The binder covers a patch of strands and neighbouring loops, rich in lysine and arginine, on a jacalin-type lectin domain-containing protein from rice (Oryza). All structures and outcomes here come from computer prediction, with no measurement of binding.

Target sequence: MATTLAKVGPFGAGGTPVDIDHTLPPDHLKSIKIWYDEDGINGLKFSYLHAANKRKLTTTRVWGDDSGSSDEINIEDDDDYVNKLEGRTDGRTKIKSLRITTKNNNNPDWLGDKTKEGDYFSVPVEDGQIVAFFGRTNQYINALGVYILGTPYQQSTP

Starting binder, a 78-residue minibinder: SREEVLKKSREVVDAFLKNPDDVKATTRLEMQFDEIYKLKDKELAQKALDAFEEAKERGYIDIEGDLDIKELREVVAQ

Computed backbone of the complex, before any changes:
Amino acid sequence: MATTLAKVGPFGAGGTPVDIDHTLPPDHLKSIKIWYDEDGINGLKFSYLHAANKRKLTTTRVWGDDSGSSDEINIEDDDDYVNKLEGRTDGRTKIKSLRITTKNNNNPDWLGDKTKEGDYFSVPVEDGQIVAFFGRTNQYINALGVYILGTPYQQSTP
Amino acid sequence: SREEVLKKSREVVDAFLKNPDDVKATTRLEMQFDEIYKLKDKELAQKALDAFEEAKERGYIDIEGDLDIKELREVVAQ
Repeated sequence: MATTLAKVGPFGAGGTPVDIDHTLPPDHLKSIKIWYDEDGINGLKFSYLHAANKRKLTTTRVWGDDSGSSDEINIEDDDDYVNKLEGRTDGRTKIKSLRITTKNNNNPDWLGDKTKEGDYFSVPVEDGQIVAFFGRTNQYINALGVYILGTPYQQSTP
Repeated sequence: SREEVLKKSREVVDAFLKNPDDVKATTRLEMQFDEIYKLKDKELAQKALDAFEEAKERGYIDIEGDLDIKELREVVAQ
């Protein structure tokens, strides 16, 4: 069965690129840890299962900085997944705020700068799931994008 | 607090060692390493490294995140 991986973003600017190892394609996010303070998003770490071996896990290093408060989003049920990323960016130095929505938690709290400062962005996924991230970092998270795994299509077989 | 992080970290490592085939336990272990090395607790860091090696031996994790393992080894070496 063929599947597709779409790359959306990044939202924001600055820093230098940070990305996953593409020889290890993601299939399912298992955990996301976000460091933040009142000024915005400081760091990101996440863990995902591989398409080729759905028991094998990759966990990234901390992207950005592991300072401030932290929250952890755990995707523990087999039928849970991330289906929406929202955020605000100042467009040059820092992601100001993030909200990561899952099937099982469709109204999560915003993380980071609660003043609604910055330009809003949204990546809702109707037929598929968010399975990994990429972005840009210097000291903190300058920009963030997502990888989306689409819903597999079925082929008629002879 | 340090005390709460220490308690959680011990629970995460112990849970993996009791049930190393559980993908949830593997995930929680890898996601906790950054907190574990910051504690600078030599015995806990060694236990976390032992758990990492067990997970790697079983083929459940790759070497992505080698910085965390470097930090854990640094704690043990002191």

Every swap is made in the binder. Each design is built on and compared with the working design, the best so far.

## Design 1

Problem: V23, in the binder's helix 2, rests against the target's R55. What does V23Y do?

Solution: It is predicted to impair binding severely. Tyrosine still touches R55, but the binder's P20 and T26 lose their hydrogen bonds to that arginine, probably because the bulky ring crowds it.

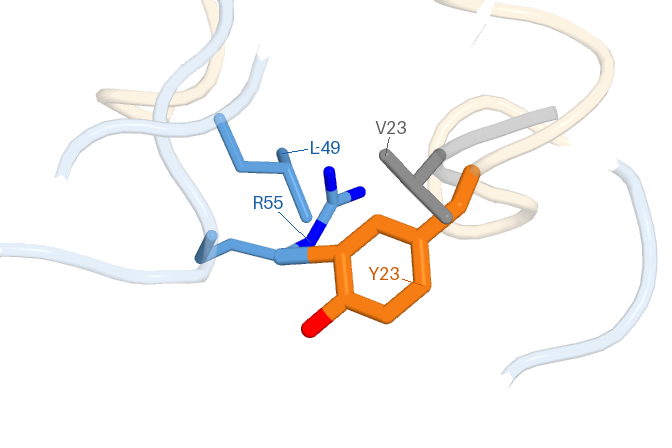
V23Y near target L49 and R55, with the old side chain gray, the new one orange and target residues blue. Only one of the repeated predictions is pictured each time, with dashes for its possible hydrogen bonds; the text goes by what most predictions agree on, which may be fewer bonds.

## Design 2

Problem: The binder's loop residue D21 makes a backbone hydrogen bond to target R55, while Y37 and G59 graze target D66 and K56, respectively. How does D21Q+Y37F+G59A fare?

Solution: The modelled interface deteriorates sharply. No reliable pose emerges, so the contacts cannot show which swap is responsible.

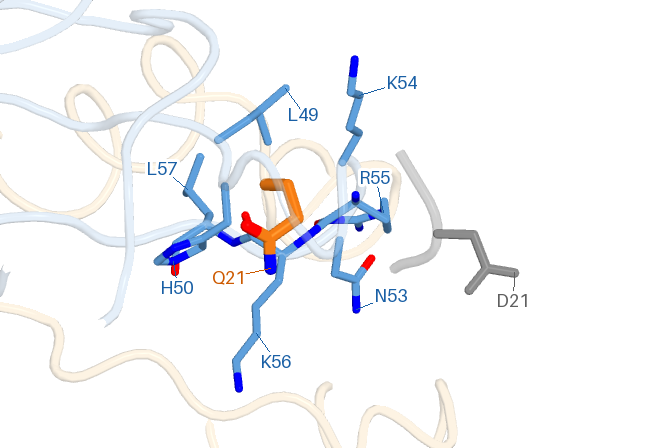
D21Q laid onto the earlier pose, near the target's loop around R55.

## Design 3

Problem: In helix 2, M31 lies across target S31–K33 and K45–S47. D34 pairs with target K33 and K45, touches W35 and sits near the like-charged D66, with which binder K38 pairs. What follows from M31I+D34F+K38Y?

Solution: Binding is predicted to be greatly impaired, and the binder's placement becomes uncertain. Replacing the flexible methionine and both charged residues plausibly removes too much support.

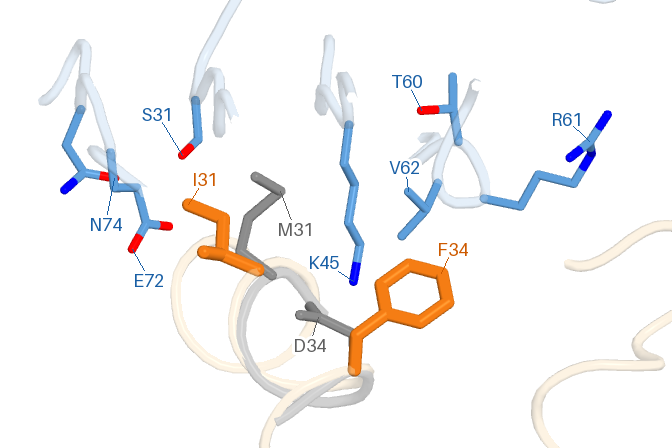
M31I and D34F laid onto the earlier pose, with target residues including S31, K45 and V62.

## Design 4

Problem: Binder R28 forms a salt bridge with target E76, E30 hydrogen-bonds to target K45 and T59, and D34 pairs with target K33 and K45. What about R28N+E30K+D34E?

Solution: The modelled interface deteriorates markedly. The E76 and K33 salt bridges and the T59 hydrogen bond disappear, as do the bonds from binder P20 and T26 to target R55. Adding lysine to this positive surface may also hurt.

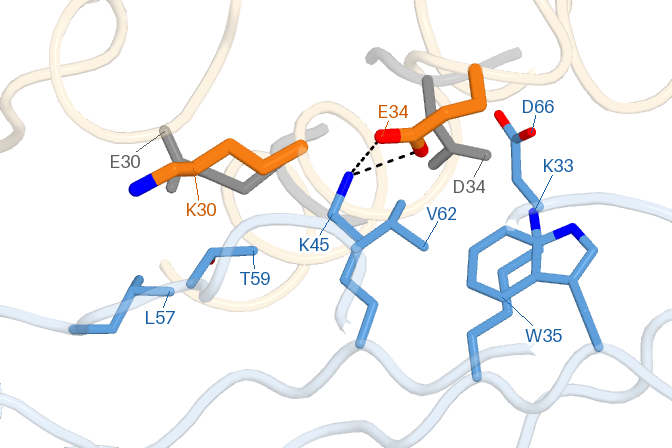
D34E and E30K near target K33, K45, T59 and V62.

## Design 5

Problem: E64, in helix 4, touches target T58 and lies near the like-charged target D21. Does E64S matter?

Solution: Predicted binding is essentially unchanged. Serine makes no lasting contact, so the lost packing and relieved repulsion may be minor or cancel out.

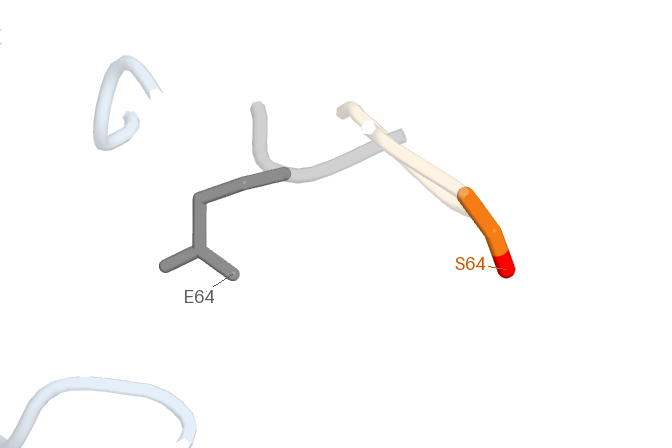
E64S, with the old binder laid onto the new pose and no target residue close enough to draw.

## Design 6

Problem: K24, in helix 2, leans on target E76. What does K24R change?

Solution: The modelled interface holds steady. Arginine keeps the contact and adds a hydrogen bond to the E76 backbone, which apparently counts for little.

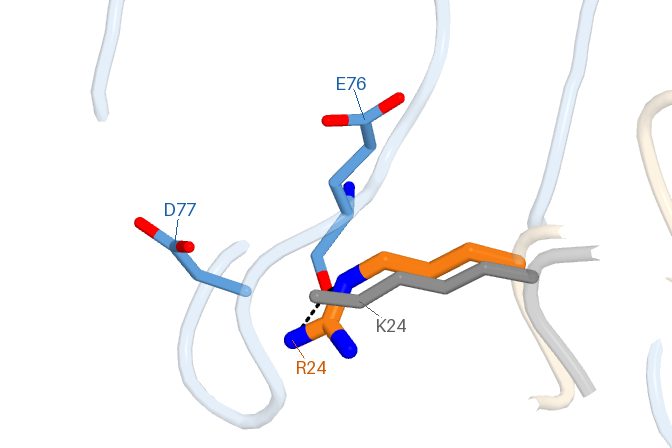
K24R beside target E76 and D77.

## Design 7

Problem: Binder E35 pairs with target K33, loop residue Y60 lies against target R55 and bonds backbone to backbone with L57, and E64 touches target T58. How does E35R+Y60A+E64Q compare?

Solution: It is predicted to impair binding heavily. R35 faces the like-charged K33, A60 only brushes L57, and Q64 makes glancing contacts. Binder P20 and T26 again release target R55, and binder K8 loses target E72. Charge reversal and loss of the ring are likely causes.

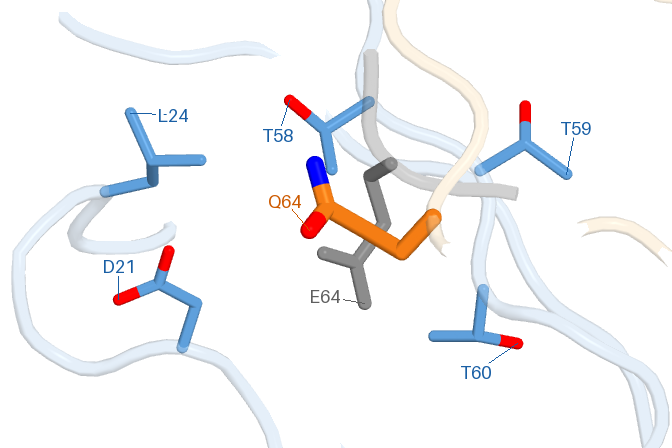
E64Q near target D21, L24 and T58–T60.

## Design 8

Problem: Binder E35 and D68 form salt bridges with target K33 and K45, respectively, and G59 skims target K56. What results from E35N+G59S+D68N?

Solution: The modelled interface deteriorates badly. Neutral asparagines cannot keep the salt bridges, which may explain it, although serine could also strain the loop. The bonds from binder P20 and T26 to target R55 go too.

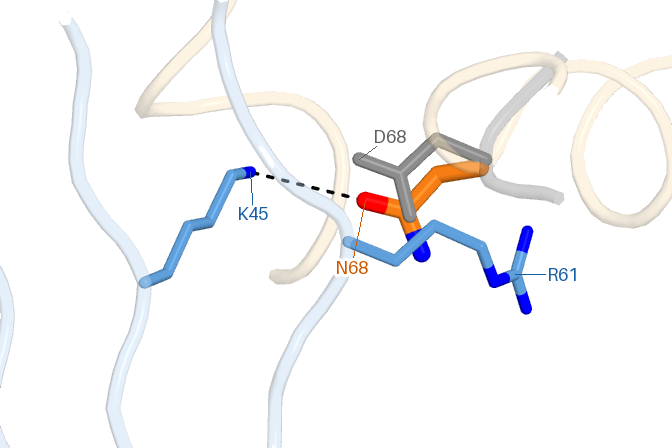
D68N near target K45 and R61.

## Design 9

Problem: Binder R28 pairs with target E76, while loop residues D22 and I61 lightly touch the target's R55–L57 stretch. What does D22E+R28E+I61T do?

Solution: Binding is predicted to be strongly impaired. None of the new residues holds a contact, and the binder's K8, P20 and K24 lose theirs. Repulsion between E28 and target E76 is one plausible contributor.

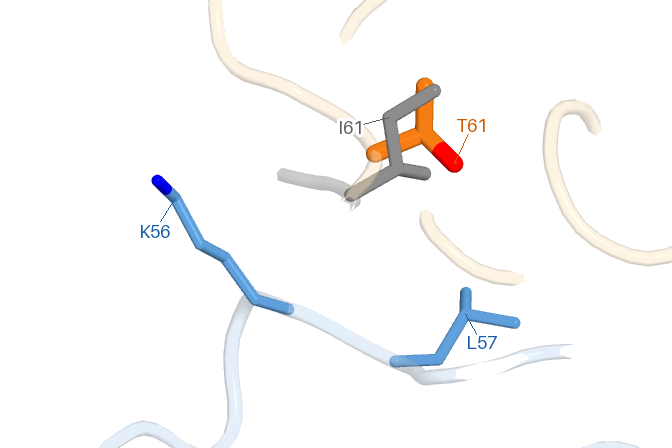
I61T near target K56 and L57.

## Design 10

Problem: Binder Y60 lies against target R55 and shares a backbone hydrogen bond with L57. What happens with Y60I alone?

Solution: The modelled interface deteriorates. The backbone bond survives, but the packing on R55 goes, along with that arginine's bonds to binder P20 and T26. Binder D68 also loses target K45. The flat ring probably helps position R55.

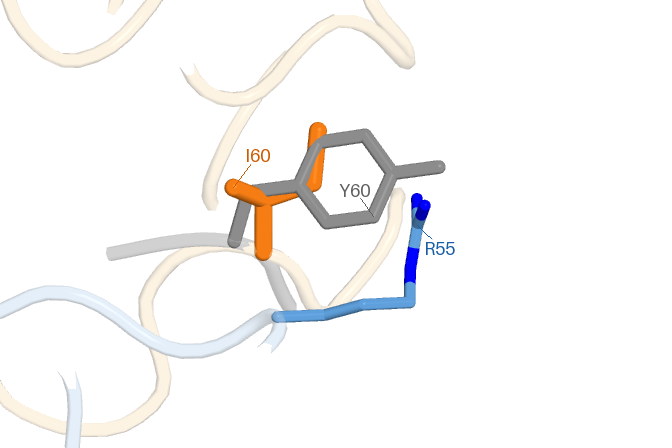
Y60I beside target R55.

## Design 11

Problem: I63, in helix 4, has no consistent contact with the target. Does I63D make a difference?

Solution: It is predicted to improve binding, and joins the working design. Aspartate has no steady partner either, so contacts do not explain the gain. Its negative charge may suit the positive surface.

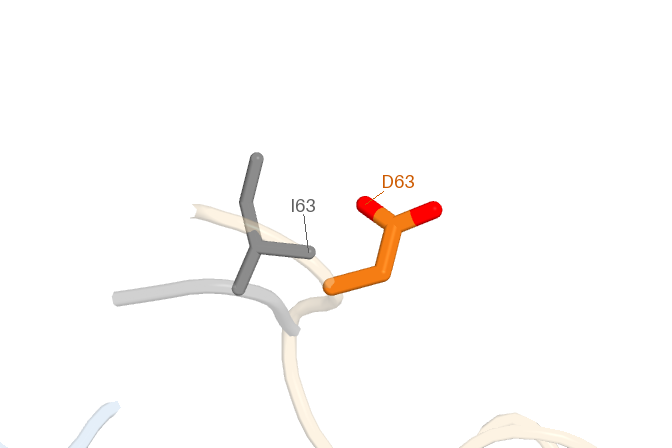
I63D, with no target residue close enough to draw.

## Design 12

Problem: F33, in helix 2, just reaches target K45. What does F33H bring?

Solution: The modelled interface improves, and H33 is carried forward. Histidine only grazes K45 and R61, but binder D68 switches from target K45 to R61, and binder E71 pairs with R61 too. These salt bridges seem to outweigh binder D34's loss of target K33 and W35.

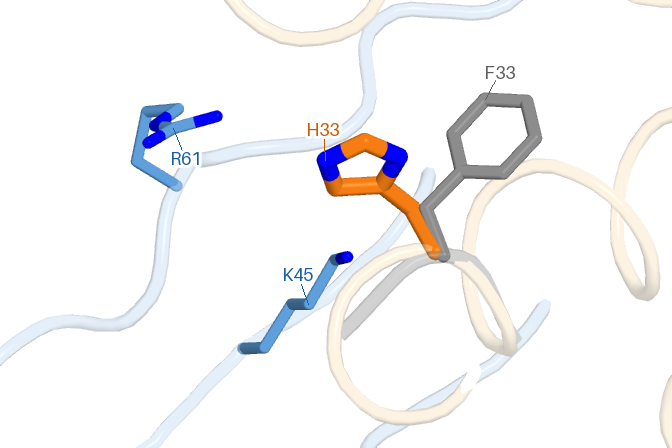
F33H near target K45 and R61.

## Design 13

Problem: Binder E30 bonds to target K45 and T59, D34 pairs with target K45 near the like-charged D66, and E53, in helix 3, has no steady partner. How does E30V+D34N+E53L fare?

Solution: The trio is predicted to improve binding and enters the working design. V30 keeps the backbone bond to K45, N34 hydrogen-bonds to K45 and touches W35, and L53 stays clear. Binder M31 and E35 gain hydrogen bonds to target K33 and W35, respectively. Less repulsion from D66 may help, though no swap can be credited alone.

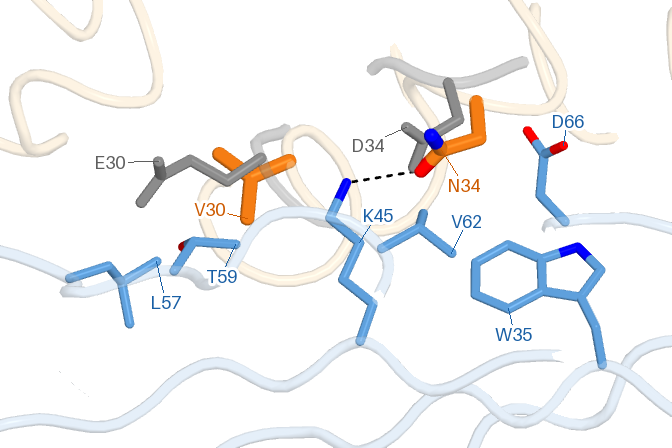
D34N and E30V near target W35, K45, T59 and D66.

## Design 14

Problem: Binder E64 now touches target R61 and forms a salt bridge with it. What does E64Y do?

Solution: Predicted binding stays about level, so E64 remains. Tyrosine instead hydrogen-bonds to target D21 and rests on L24, apparently an even trade.

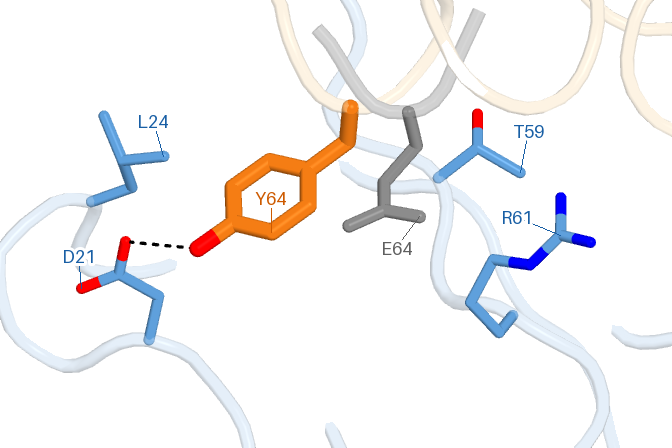
E64Y among target D21, L24, T59 and R61.

## Design 15

Problem: T27, in helix 2, sits against target K30. What is the effect of T27D?

Solution: The modelled interface deteriorates steeply. Aspartate touches K30 without forming a salt bridge, while binder M31, N34 and E35 lose contacts with target K33 and W35. A charge in this snug spot may unseat the helix.

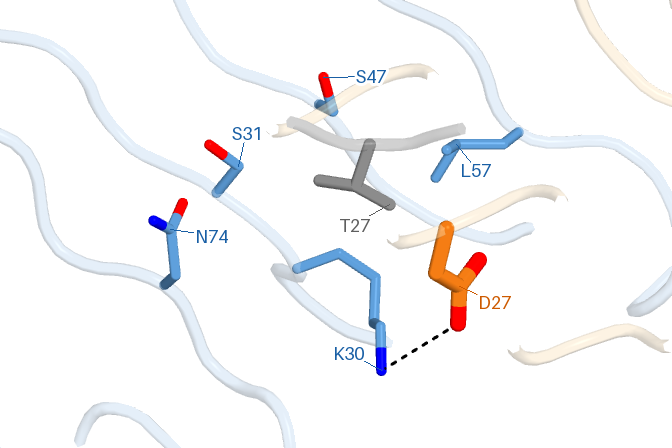
T27D near target K30, S31, S47, L57 and N74.

## Design 16

Problem: Binder I61 brushes target K56 and L57, while L67 rests on target R61 and D68 pairs with it. What follows from I61T+L67I+D68K?

Solution: Binding is predicted to be severely impaired. T61 gains hydrogen bonds along target L57–T59, but I67 and K68 give up R61, and K68 approaches the like-charged K45. Binder P20, D21 and V23 lose target R55, suggesting that the binder shifts.

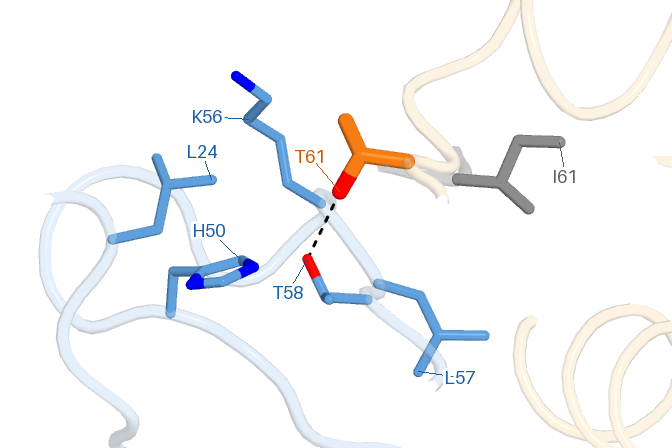
I61T near target K56, L57 and T58, with the old binder laid onto the new pose.

## Design 17

Problem: Binder E64 pairs with target R61. How does E64Q compare?

Solution: The modelled interface is much the same. Glutamine hydrogen-bonds to R61 and touches target T60, so the charge here seems dispensable.

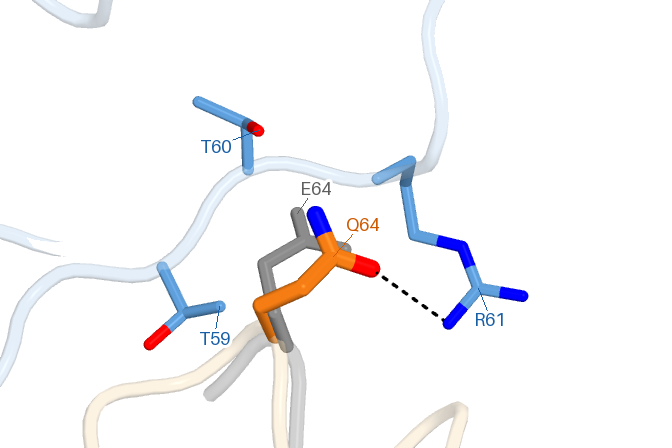
E64Q beside target T59, T60 and R61.

## Design 18

Problem: Binder K24 leans on target E76. What does K24A do?

Solution: Predicted binding hardly moves. Alanine still touches E76, suggesting that a long, positive side chain is unnecessary.

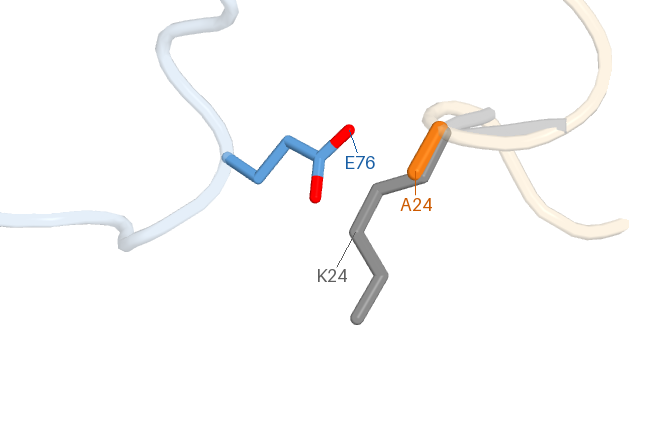
K24A beside target E76.

## What the target wants

The best is design 13, carrying E30V+F33H+D34N+E53L+I63D. Its modelled interface is confident and greatly improved over the start.

Final sequence: SREEVLKKSREVVDAFLKNPDDVKATTRLVMQHNEIYKLKDKELAQKALDAFLEAKERGYIDDEGDLDIKELREVVAQ

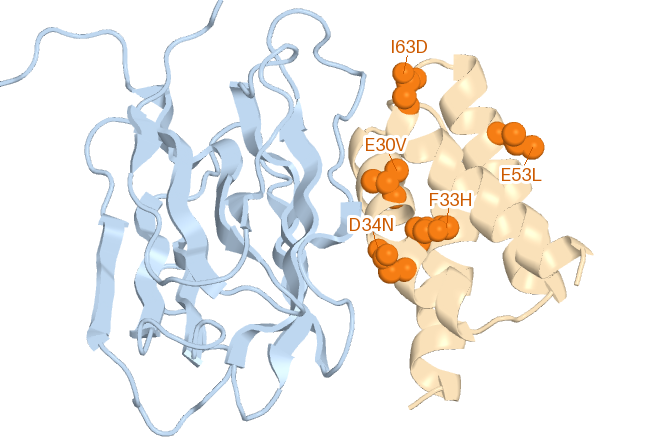
The final complex, with the target pale blue, the binder pale orange and changed side chains as orange spheres.

The predictions favor an undisturbed cradle for target R55: backbone bonds from binder P20 and D21, a compact V23, a hydrogen-bonding T26 and an aromatic Y60. Binder Y60 and D62 also pair with the backbone of target L57.

Along helix 2, they favor an uncharged T27 and retain the flexible M31 across the strands, with R28 and K38 facing the target's acidic E76 and D66, and E35 bonding to W35. Neutral V30 and N34 do well in combination. H33 is favored, with binder L67, D68 and E71 gathered around target R61, as is aspartate at 63. Binder positions 24 and 64 tolerate varied side chains.

The predictions argue against bulk at binder position 23, aspartate at 27 and losing the ring at 60. Charge reversals at 28, 30, 35 and 68 also look risky, though each appears only alongside other swaps.